# An antibody Fv against chicken vasotocin-neurophysin VT

The starting design is an antibody Fv whose loops sit across a short helical stretch and neighbouring loops of chicken vasotocin-neurophysin VT. All structures and binding effects described here are computed, not measured.

Target: ALGDTALRQCLPCGPGNRGRCFGPGICCGAELGCYLGTAETRRCAEEDYMPSPCQAGGQPCGSDGRCAANGVCCSADTCAMDAVCLEEGSEQAEEAAEKNLTVLDGAAGDLLLRLMHLANRQQQGKQPGL

Starting design: VH: EVQLVESGGGLVKPGGSLRLSCAASGFTFSENTMHWVRQTPEKRLEWVATIFFIDGDSYFPDSVKGRFTISRDNAKNSLYLQMNSLRAEDTAVYYCARLGGVFIDDDNDPIGVWGQGTTVTVSS VL: DIVMTQTPLSLSVTPGQPASISCKSSQRLVNHFGLDRLNWYLQKPGQSPQLLIYYASKRASGVPDRFSGSGSGTDFTLKISRVEAEDVGVYYCMQLLDFPFTFGGGTKVEIK

Here is the predicted structure of the unmutated complex.
Amino acid sequence: ALGDTALRQCLPCGPGNRGRCFGPGICCGAELGCYLGTAETRRCAEEDYMPSPCQAGGQPCGSDGRCAANGVCCSADTCAMDAVCLEEGSEQAEEAAEKNLTVLDGAAGDLLLRLMHLANRQQQGKQPGL
Amino acid sequence: EVQLVESGGGLVKPGGSLRLSCAASGFTFSENTMHWVRQTPEKRLEWVATIFFIDGDSYFPDSVKGRFTISRDNAKNSLYLQMNSLRAEDTAVYYCARLGGVFIDDDNDPIGVWGQGTTVTVSS
Amino acid sequence: DIVMTQTPLSLSVTPGQPASISCKSSQRLVNHFGLDRLNWYLQKPGQSPQLLIYYASKRASGVPDRFSGSGSGTDFTLKISRVEAEDVGVYYCMQLLDFPFTFGGGTKVEIK
Repeated sequence: ALGDTALRQCLPCGPGNRGRCFGPGICCGAELGCYLGTAETRRCAEEDYMPSPCQAGGQPCGSDGRCAANGVCCSADTCAMDAVCLEEGSEQAEEAAEKNLTVLDGAAGDLLLRLMHLANRQQQGKQPGL
Repeated sequence: EVQLVESGGGLVKPGGSLRLSCAASGFTFSENTMHWVRQTPEKRLEWVATIFFIDGDSYFPDSVKGRFTISRDNAKNSLYLQMNSLRAEDTAVYYCARLGGVFIDDDNDPIGVWGQGTTVTVSS
Repeated sequence: DIVMTQTPLSLSVTPGQPASISCKSSQRLVNHFGLDRLNWYLQKPGQSPQLLIYYASKRASGVPDRFSGSGSGTDFTLKISRVEAEDVGVYYCMQLLDFPFTFGGGTKVEIK
């Protein structure tokens, strides 16, 4: 099968084109953090129309995501904190992801998403990396 | 407010040519893939052309490939459809449109915006 | 080419009653992000098409919550929970997965 054929990199996005599209509403870069549902993500919708598939990020994480920023795992439609995505010697995933997720538009929806992710991890009692 | 306004339609004989224009406003035109869609007299909708903003590549169905050309001028916020070797079956209302999807769609930058259309009639 | 089949061709609905429109594609519409590339449009009399639903189930801005989309893969449904007079027109589904992009044949909704 051809399932392991190398994919092209997804479209660049965000300030200075320093990010990559992880989904039609998600733009992340190692130094930028992640933008979710903001003007910076608009060009990422183009990936839905492109004739060839693409891949962003490196290390697989979560159920179907890839590491998008330090401590942050993104799939095509959501981002969450994930210790798998921490760089060696980095702070706990919660703190690293918080820094990278604060690069969100000031829209109420983005803030709510961030708060829900943090609350869910704390209520479940899970540690980063589980 | 996001607006798309088509122009350039008219009556033309088979084998003739027309150039349609679409003036865009209210959004960052240069960062949007644009499309032409036509509606036949039988009210069927047919996709006609796409031009991607990233690389400027264009795509067409077989029914118009080789006869139609899509182009854009980002400095003028304008989209064009050059139609050559027109046939009776090209008779339709031609719309320019944004067809993309995003996670957030709002009244200030809505997705799925279509112009009012311009009518092309191809007959003897 | 992906063939989009809409049923019924027309509906006559008593005001306040539900309506349901089916759209079936000849192949799966899921893209590499796992998203169904299926839009629903309404063309009211004398108007251009307007977007109702994208990604099979997301309502566009300003669309009343009586409209809902569901389904995945090859079978998709648009539902109107309570039809109102302003809902009359022709409904189209459209696949945006692969070129050539294609539309369903339309479903005319009328008030009886």

Numbering runs sequentially along each chain and follows no antibody scheme. Light-chain F33 lies against target F22, G23, P24, E47, C54 and A76, while light-chain N31, R37 and Y55 converge on target D48. Heavy-chain T33 and F53 meet target E46, and heavy-chain F52 and G100 meet target Y49.

## 1. Light-chain L35→I

Adding L35→I to the light chain should make binding about the same as in the starting design, which remains the current lead. Both isomers rest on target P24, so this nonpolar contact seems to accept either branching pattern. Light-chain R37 loses its salt bridge to target D48 without evident cost.

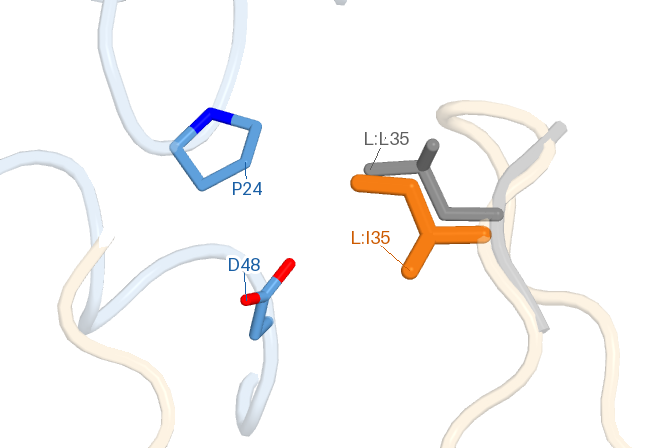
Light-chain L35→I beside target P24 and D48, with the old side chain gray, the new one orange and target residues blue. Dashes in these pictures mark polar contacts in a single prediction; the text counts only contacts that most of the models share.

## 2. Heavy-chain T33→Y/R98→N/F103→K

For heavy-chain T33→Y/R98→N/F103→K, the model expects binding to fall. Position 33 trades its hydrogen bonds with target E46 for one with Y49. N98 removes a positive charge near target R42, but K103 gives up the ring's packing against target P24, G25 and D77. The losses apparently outweigh the relief, though no single swap can be blamed.

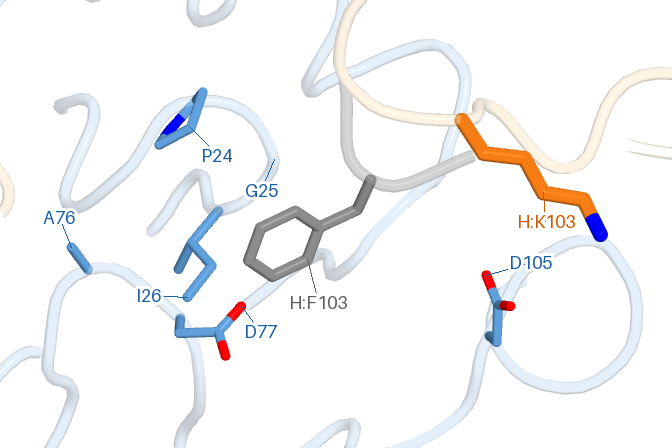
Heavy-chain F103→K with target P24, G25 and D77.

## 3. Heavy-chain I104→T/I111→N and light-chain F33→Y

Relative to the current lead, heavy-chain I104→T/I111→N with light-chain F33→Y is predicted to bind worse. The variant has no reliable pose to explain why. An added hydroxyl might fit poorly in the close surroundings of light-chain F33, but making two isoleucines polar could also matter.

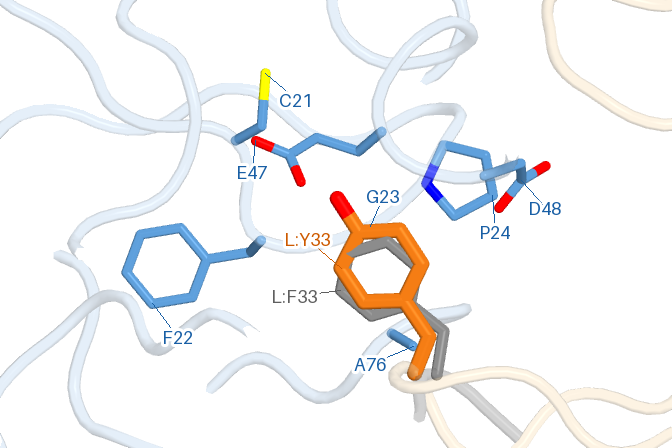
Light-chain F33→Y with target F22, G23, P24, E47 and A76.

## 4. Heavy-chain F103→I

As for heavy-chain F103→I, the binder ends up with much the same predicted affinity. Isoleucine keeps the contacts with target P24 and G25 and drops D77, which light-chain L35 picks up. An aromatic ring appears unnecessary here.

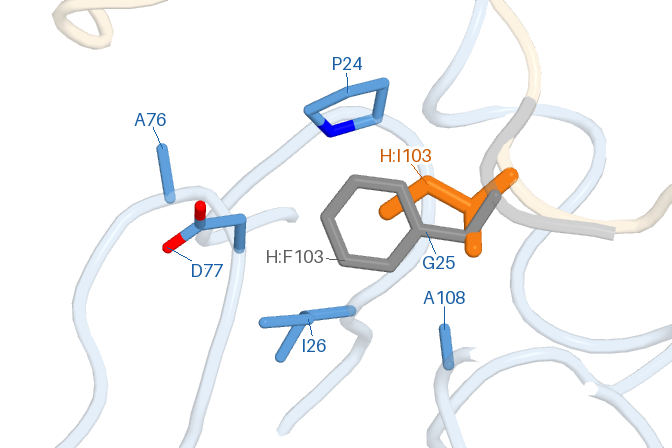
Heavy-chain F103→I near target P24, G25 and D77.

## 5. Heavy-chain L99→I and light-chain Y55→K

Adding heavy-chain L99→I and light-chain Y55→K is expected to make binding much weaker. In the lead, L99 only grazes target Y49, whereas Y55 lies against target P24 and hydrogen-bonds to D48. Losing the tyrosine is the likelier cause, but the swaps come together and the new pose is too uncertain to confirm it.

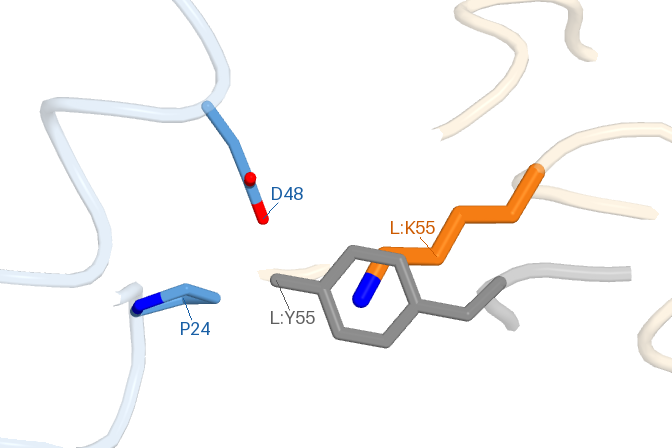
Light-chain Y55→K beside target P24 and D48.

## 6. Heavy-chain T33→N/I104→Y and light-chain R37→N

For heavy-chain T33→N/I104→Y with light-chain R37→N, the model expects binding to fall sharply. The swaps alter a hydrogen-bond partner of target E46, add bulk beside target G37 and remove the charge paired with target D48. Any of these could hurt, and no dependable pose emerges to tell them apart.

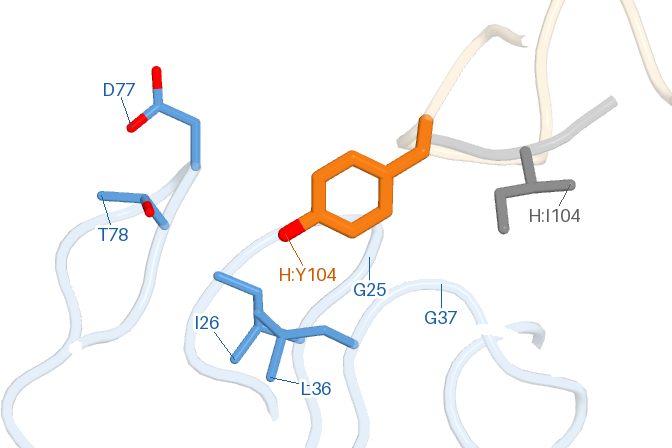
Heavy-chain I104→Y with target G25, L36, G37 and D77.

## 7. Heavy-chain E31→D

Relative to the current lead, heavy-chain E31→D is predicted to bind about the same. The glutamate has no steady partner, while the shorter aspartate forms a salt bridge with target R42. The bridge from light-chain R37 to target D48 disappears, perhaps cancelling the gain.

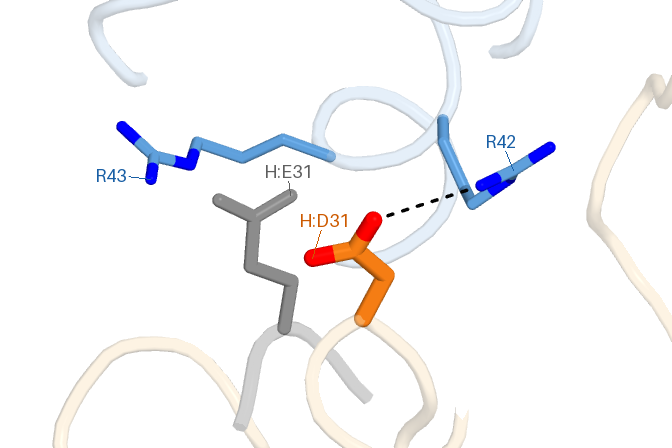
Heavy-chain E31→D near target R42 and R43.

## 8. Heavy-chain F52→L and light-chain D98→E

As for heavy-chain F52→L with light-chain D98→E, the binder ends up binding better in the model, and this variant becomes the current lead. Leucine releases target M50 but keeps Y49, which gains packing from heavy-chain T33 and a hydrogen bond from heavy-chain H35. The smaller side chain may let that tyrosine settle closer. Light-chain position 98 has no lasting target contact in either form, though an indirect contribution remains possible.

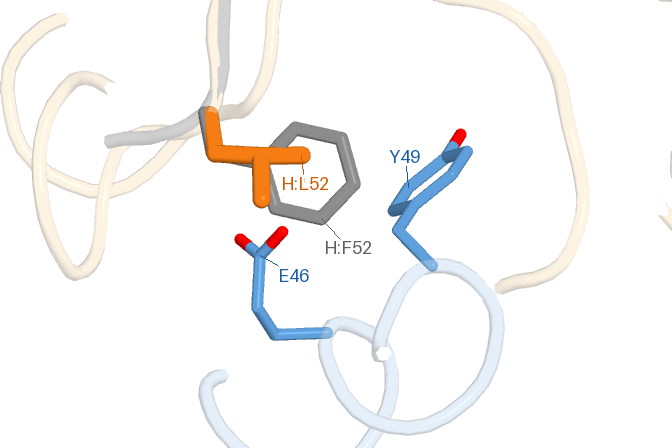
Heavy-chain F52→L with target E46 and Y49, the old binder laid onto the new pose.

## 9. Heavy-chain F53→N

Adding heavy-chain F53→N should leave predicted binding little different, and the swap is not kept. The ring lies along target R43 and E46, whereas asparagine merely brushes E46. A new backbone hydrogen bond between heavy-chain T33 and target E46 may compensate.

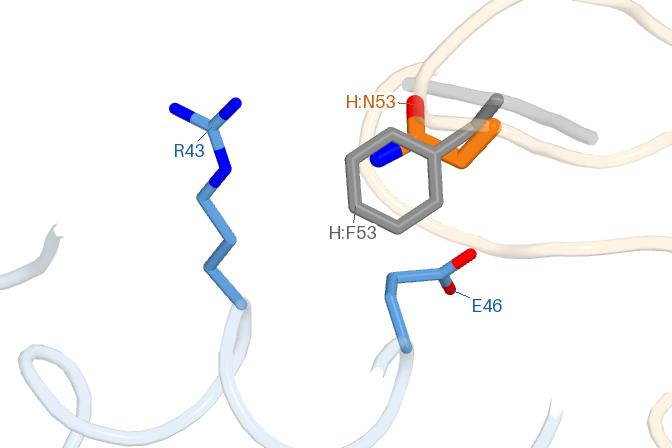
Heavy-chain F53→N beside target R43 and E46.

## 10. Light-chain Y55→F

For light-chain Y55→F, the model expects binding to fall. Only a hydroxyl is removed: the ring still touches target P24, but both the hydrogen bond and the packing with target D48 vanish. Heavy-chain H35 also lets go of target Y49. The hydroxyl, a good donor to a carboxylate, probably helps position the wider interface.

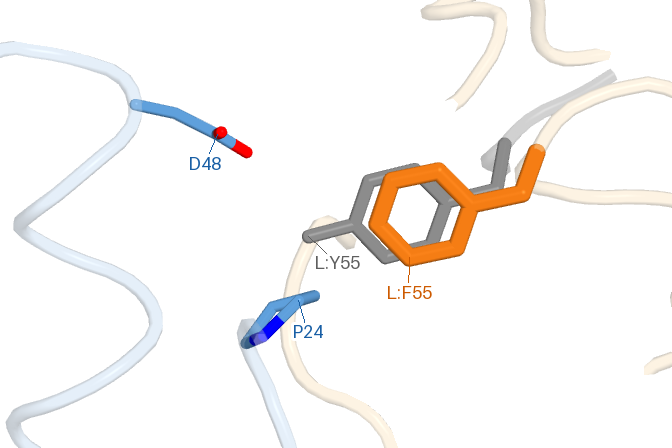
Light-chain Y55→F with target P24 and D48.

## 11. Light-chain F99→Y

Relative to the current lead, light-chain F99→Y is predicted to bind better, and it is carried forward. Phenylalanine scarcely reaches target Y49, while tyrosine hydrogen-bonds to that residue's backbone and rests against target P51. The hydroxyl seems to turn a loose ring into an anchored one. Heavy-chain I54 also gains a backbone hydrogen bond to target E46, although heavy-chain H35 and light-chain N31 lose their hydrogen bonds.

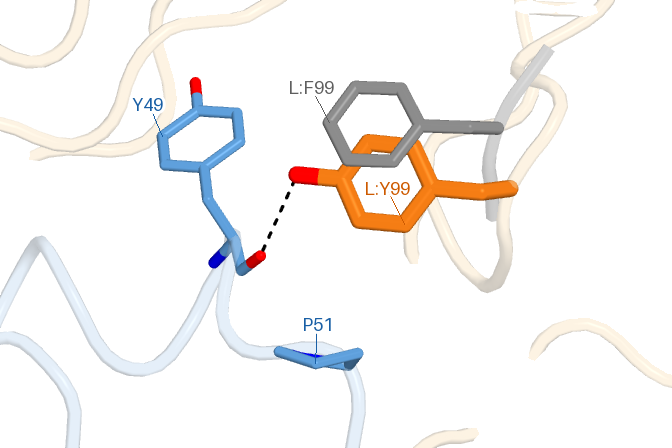
Light-chain F99→Y beside target Y49 and P51.

## 12. Heavy-chain I104→D

As for heavy-chain I104→D, the modelled binder ends up binding about as well as before, so the lead stands. Isoleucine's packing against target G37, T38 and R42 gives way to a backbone hydrogen bond with R42. The new carboxylate forms no salt bridge, and the exchange looks roughly even.

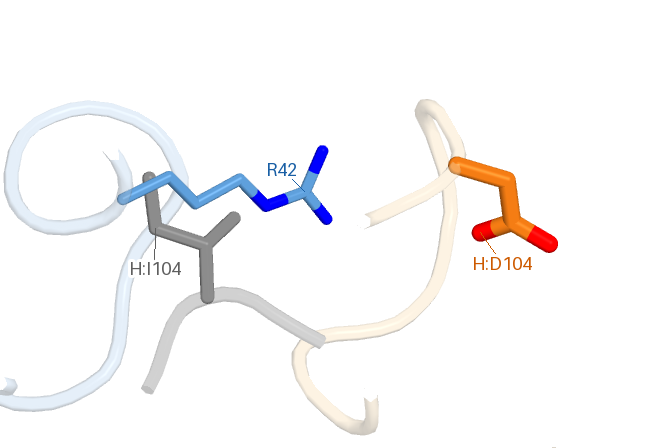
Heavy-chain I104→D near target R42, the old binder laid onto the new pose.

## 13. Light-chain H32→F

Adding light-chain H32→F should make predicted binding weaker. Both rings touch target P53 and C54, and phenylalanine also reaches E47. However, it has no ring nitrogen to maintain the hydrogen bond to the backbone of target C54, and the extra packing apparently cannot repay that loss.

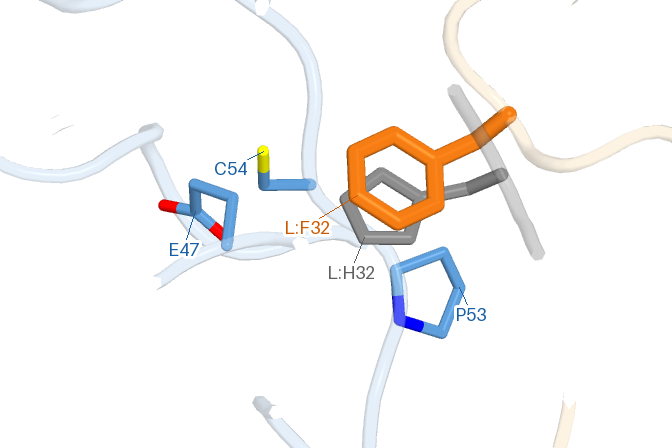
Light-chain H32→F with target E47, P53 and C54.

## 14. Heavy-chain L99→K and light-chain R37→H

For heavy-chain L99→K with light-chain R37→H, the model expects binding to fall. Lysine makes fuller contact with target Y49 than leucine does. Histidine, shorter than arginine and mostly neutral, still touches target D48 but loses the salt bridge. That loss may contribute, yet variants 1 and 7 tolerate it, so the charge placed beside target Y49 is also suspect.

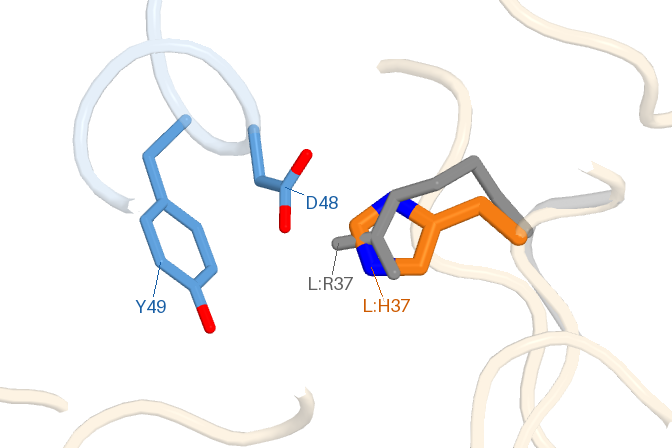
Light-chain R37→H beside target D48 and Y49.

## 15. Heavy-chain F103→P/D105→P and light-chain K58→R

Relative to the current lead, heavy-chain F103→P/D105→P with light-chain K58→R is predicted to bind slightly better, and all three swaps are kept. P103 abandons target P24, G25 and D77, but heavy-chain V102 takes over P24. Two previously unengaged positions also join in: P105 lies against target G37, and R58 forms a salt bridge with target D77. The prolines may stiffen the loop, though the small gain cannot be assigned to any one swap.

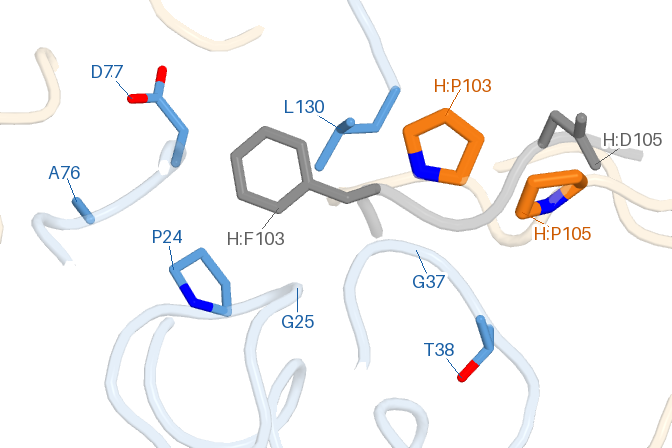
Heavy-chain F103→P/D105→P with target P24, G25, G37 and D77.

## 16. Heavy-chain E31→D/I54→L/V102→T

As for heavy-chain E31→D/I54→L/V102→T, computed binding ends up about level, and the lead is unchanged. Here E31 already pairs with target R42, and aspartate loses that bridge, the reverse of variant 7. L54 retains target L11 and E46 but not R43. T102 leaves target P24 as heavy-chain P103 moves onto it, which may help offset the losses.

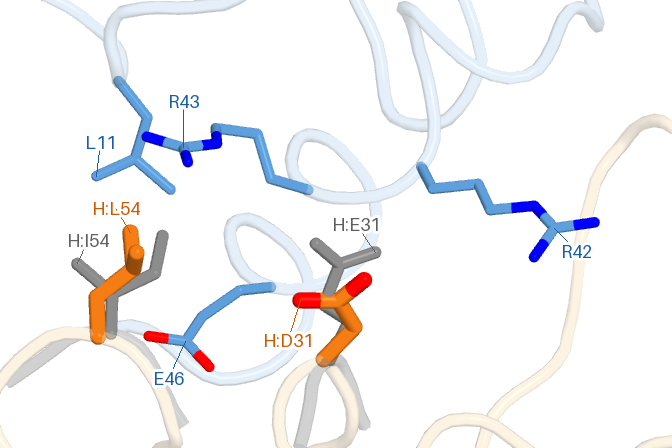
Heavy-chain E31→D/I54→L with target L11, R42, R43 and E46.

## 17. Heavy-chain G100→V

Adding heavy-chain G100→V is expected to make binding weaker. The backbone hydrogen bond to target Y49 survives, but valine adds no packing of its own. Meanwhile, target E46 loses its contact with heavy-chain L52 and its backbone hydrogen bonds with heavy-chain F53 and I54. A branched side chain in place of glycine plausibly shifts how the neighbouring loops sit.

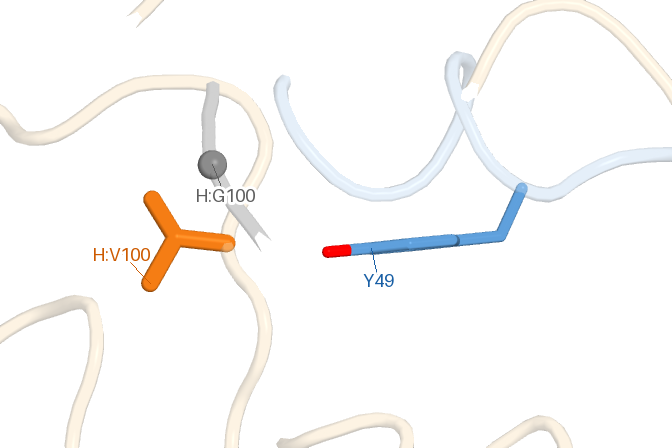
Heavy-chain G100→V beside target Y49.

## 18. Heavy-chain P103→F and light-chain R58→K

For heavy-chain P103→F with light-chain R58→K, the model expects binding to hold, and the lead stays. The restored phenylalanine finds no steady partner, and lysine gives up the salt bridge to target D77. Undoing these two swaps together costs little, which hints that the retained heavy-chain P105 helps in variant 15, though that margin is too slight for certainty.

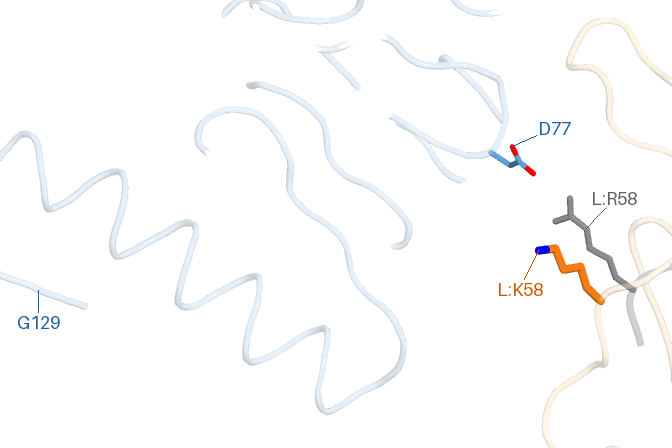
Light-chain R58→K with target D77 and G129.

## The final design and what the target wants

The best design is variant 15, predicted to bind far better than the start and modelled with a confident interface. It carries heavy-chain F52→L/F103→P/D105→P and light-chain K58→R/D98→E/F99→Y.

Final design: VH: EVQLVESGGGLVKPGGSLRLSCAASGFTFSENTMHWVRQTPEKRLEWVATILFIDGDSYFPDSVKGRFTISRDNAKNSLYLQMNSLRAEDTAVYYCARLGGVPIPDDNDPIGVWGQGTTVTVSS VL: DIVMTQTPLSLSVTPGQPASISCKSSQRLVNHFGLDRLNWYLQKPGQSPQLLIYYASRRASGVPDRFSGSGSGTDFTLKISRVEAEDVGVYYCMQLLEYPFTFGGGTKVEIK

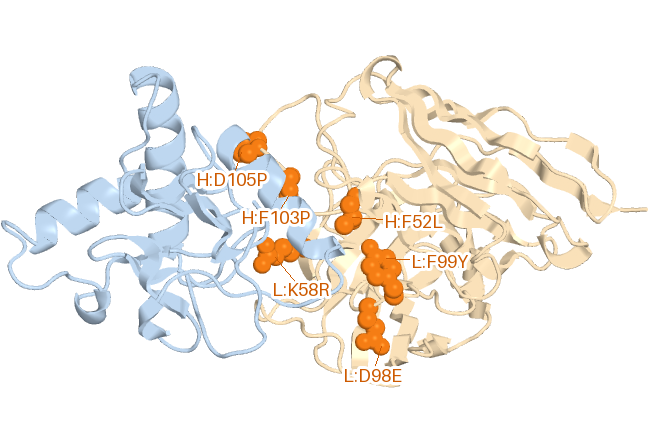
The whole final complex, with the target pale blue, the binder pale orange and side chains that differ from the start as orange spheres.

The predictions favor a binder that grips the target from E46 to C54, especially with rings that both pack and hydrogen-bond. On the light chain, these are Y55 for target D48, Y99 for the backbone of target Y49, and H32 for the backbone of target C54. Phenylalanine fares worse at all three. Light-chain F33 supplies broad nonpolar packing and light-chain R37 a countercharge for target D48. Both seem worth keeping, although neither is changed alone.

On the heavy chain, the predictions favor compact residues around target Y49: glycine at 100 and, on the weaker evidence of combined swaps, threonine at 33 and leucine at 52. Heavy-chain positions 31, 53, 103 and 104 each accept an alternative, and extra salt bridges to target R42 or D77 bring no clear benefit. The changes to avoid are stripping polar groups from the anchoring rings, replacing heavy-chain G100 with a bulky branched residue, and altering the partners of target E46 and D48 together.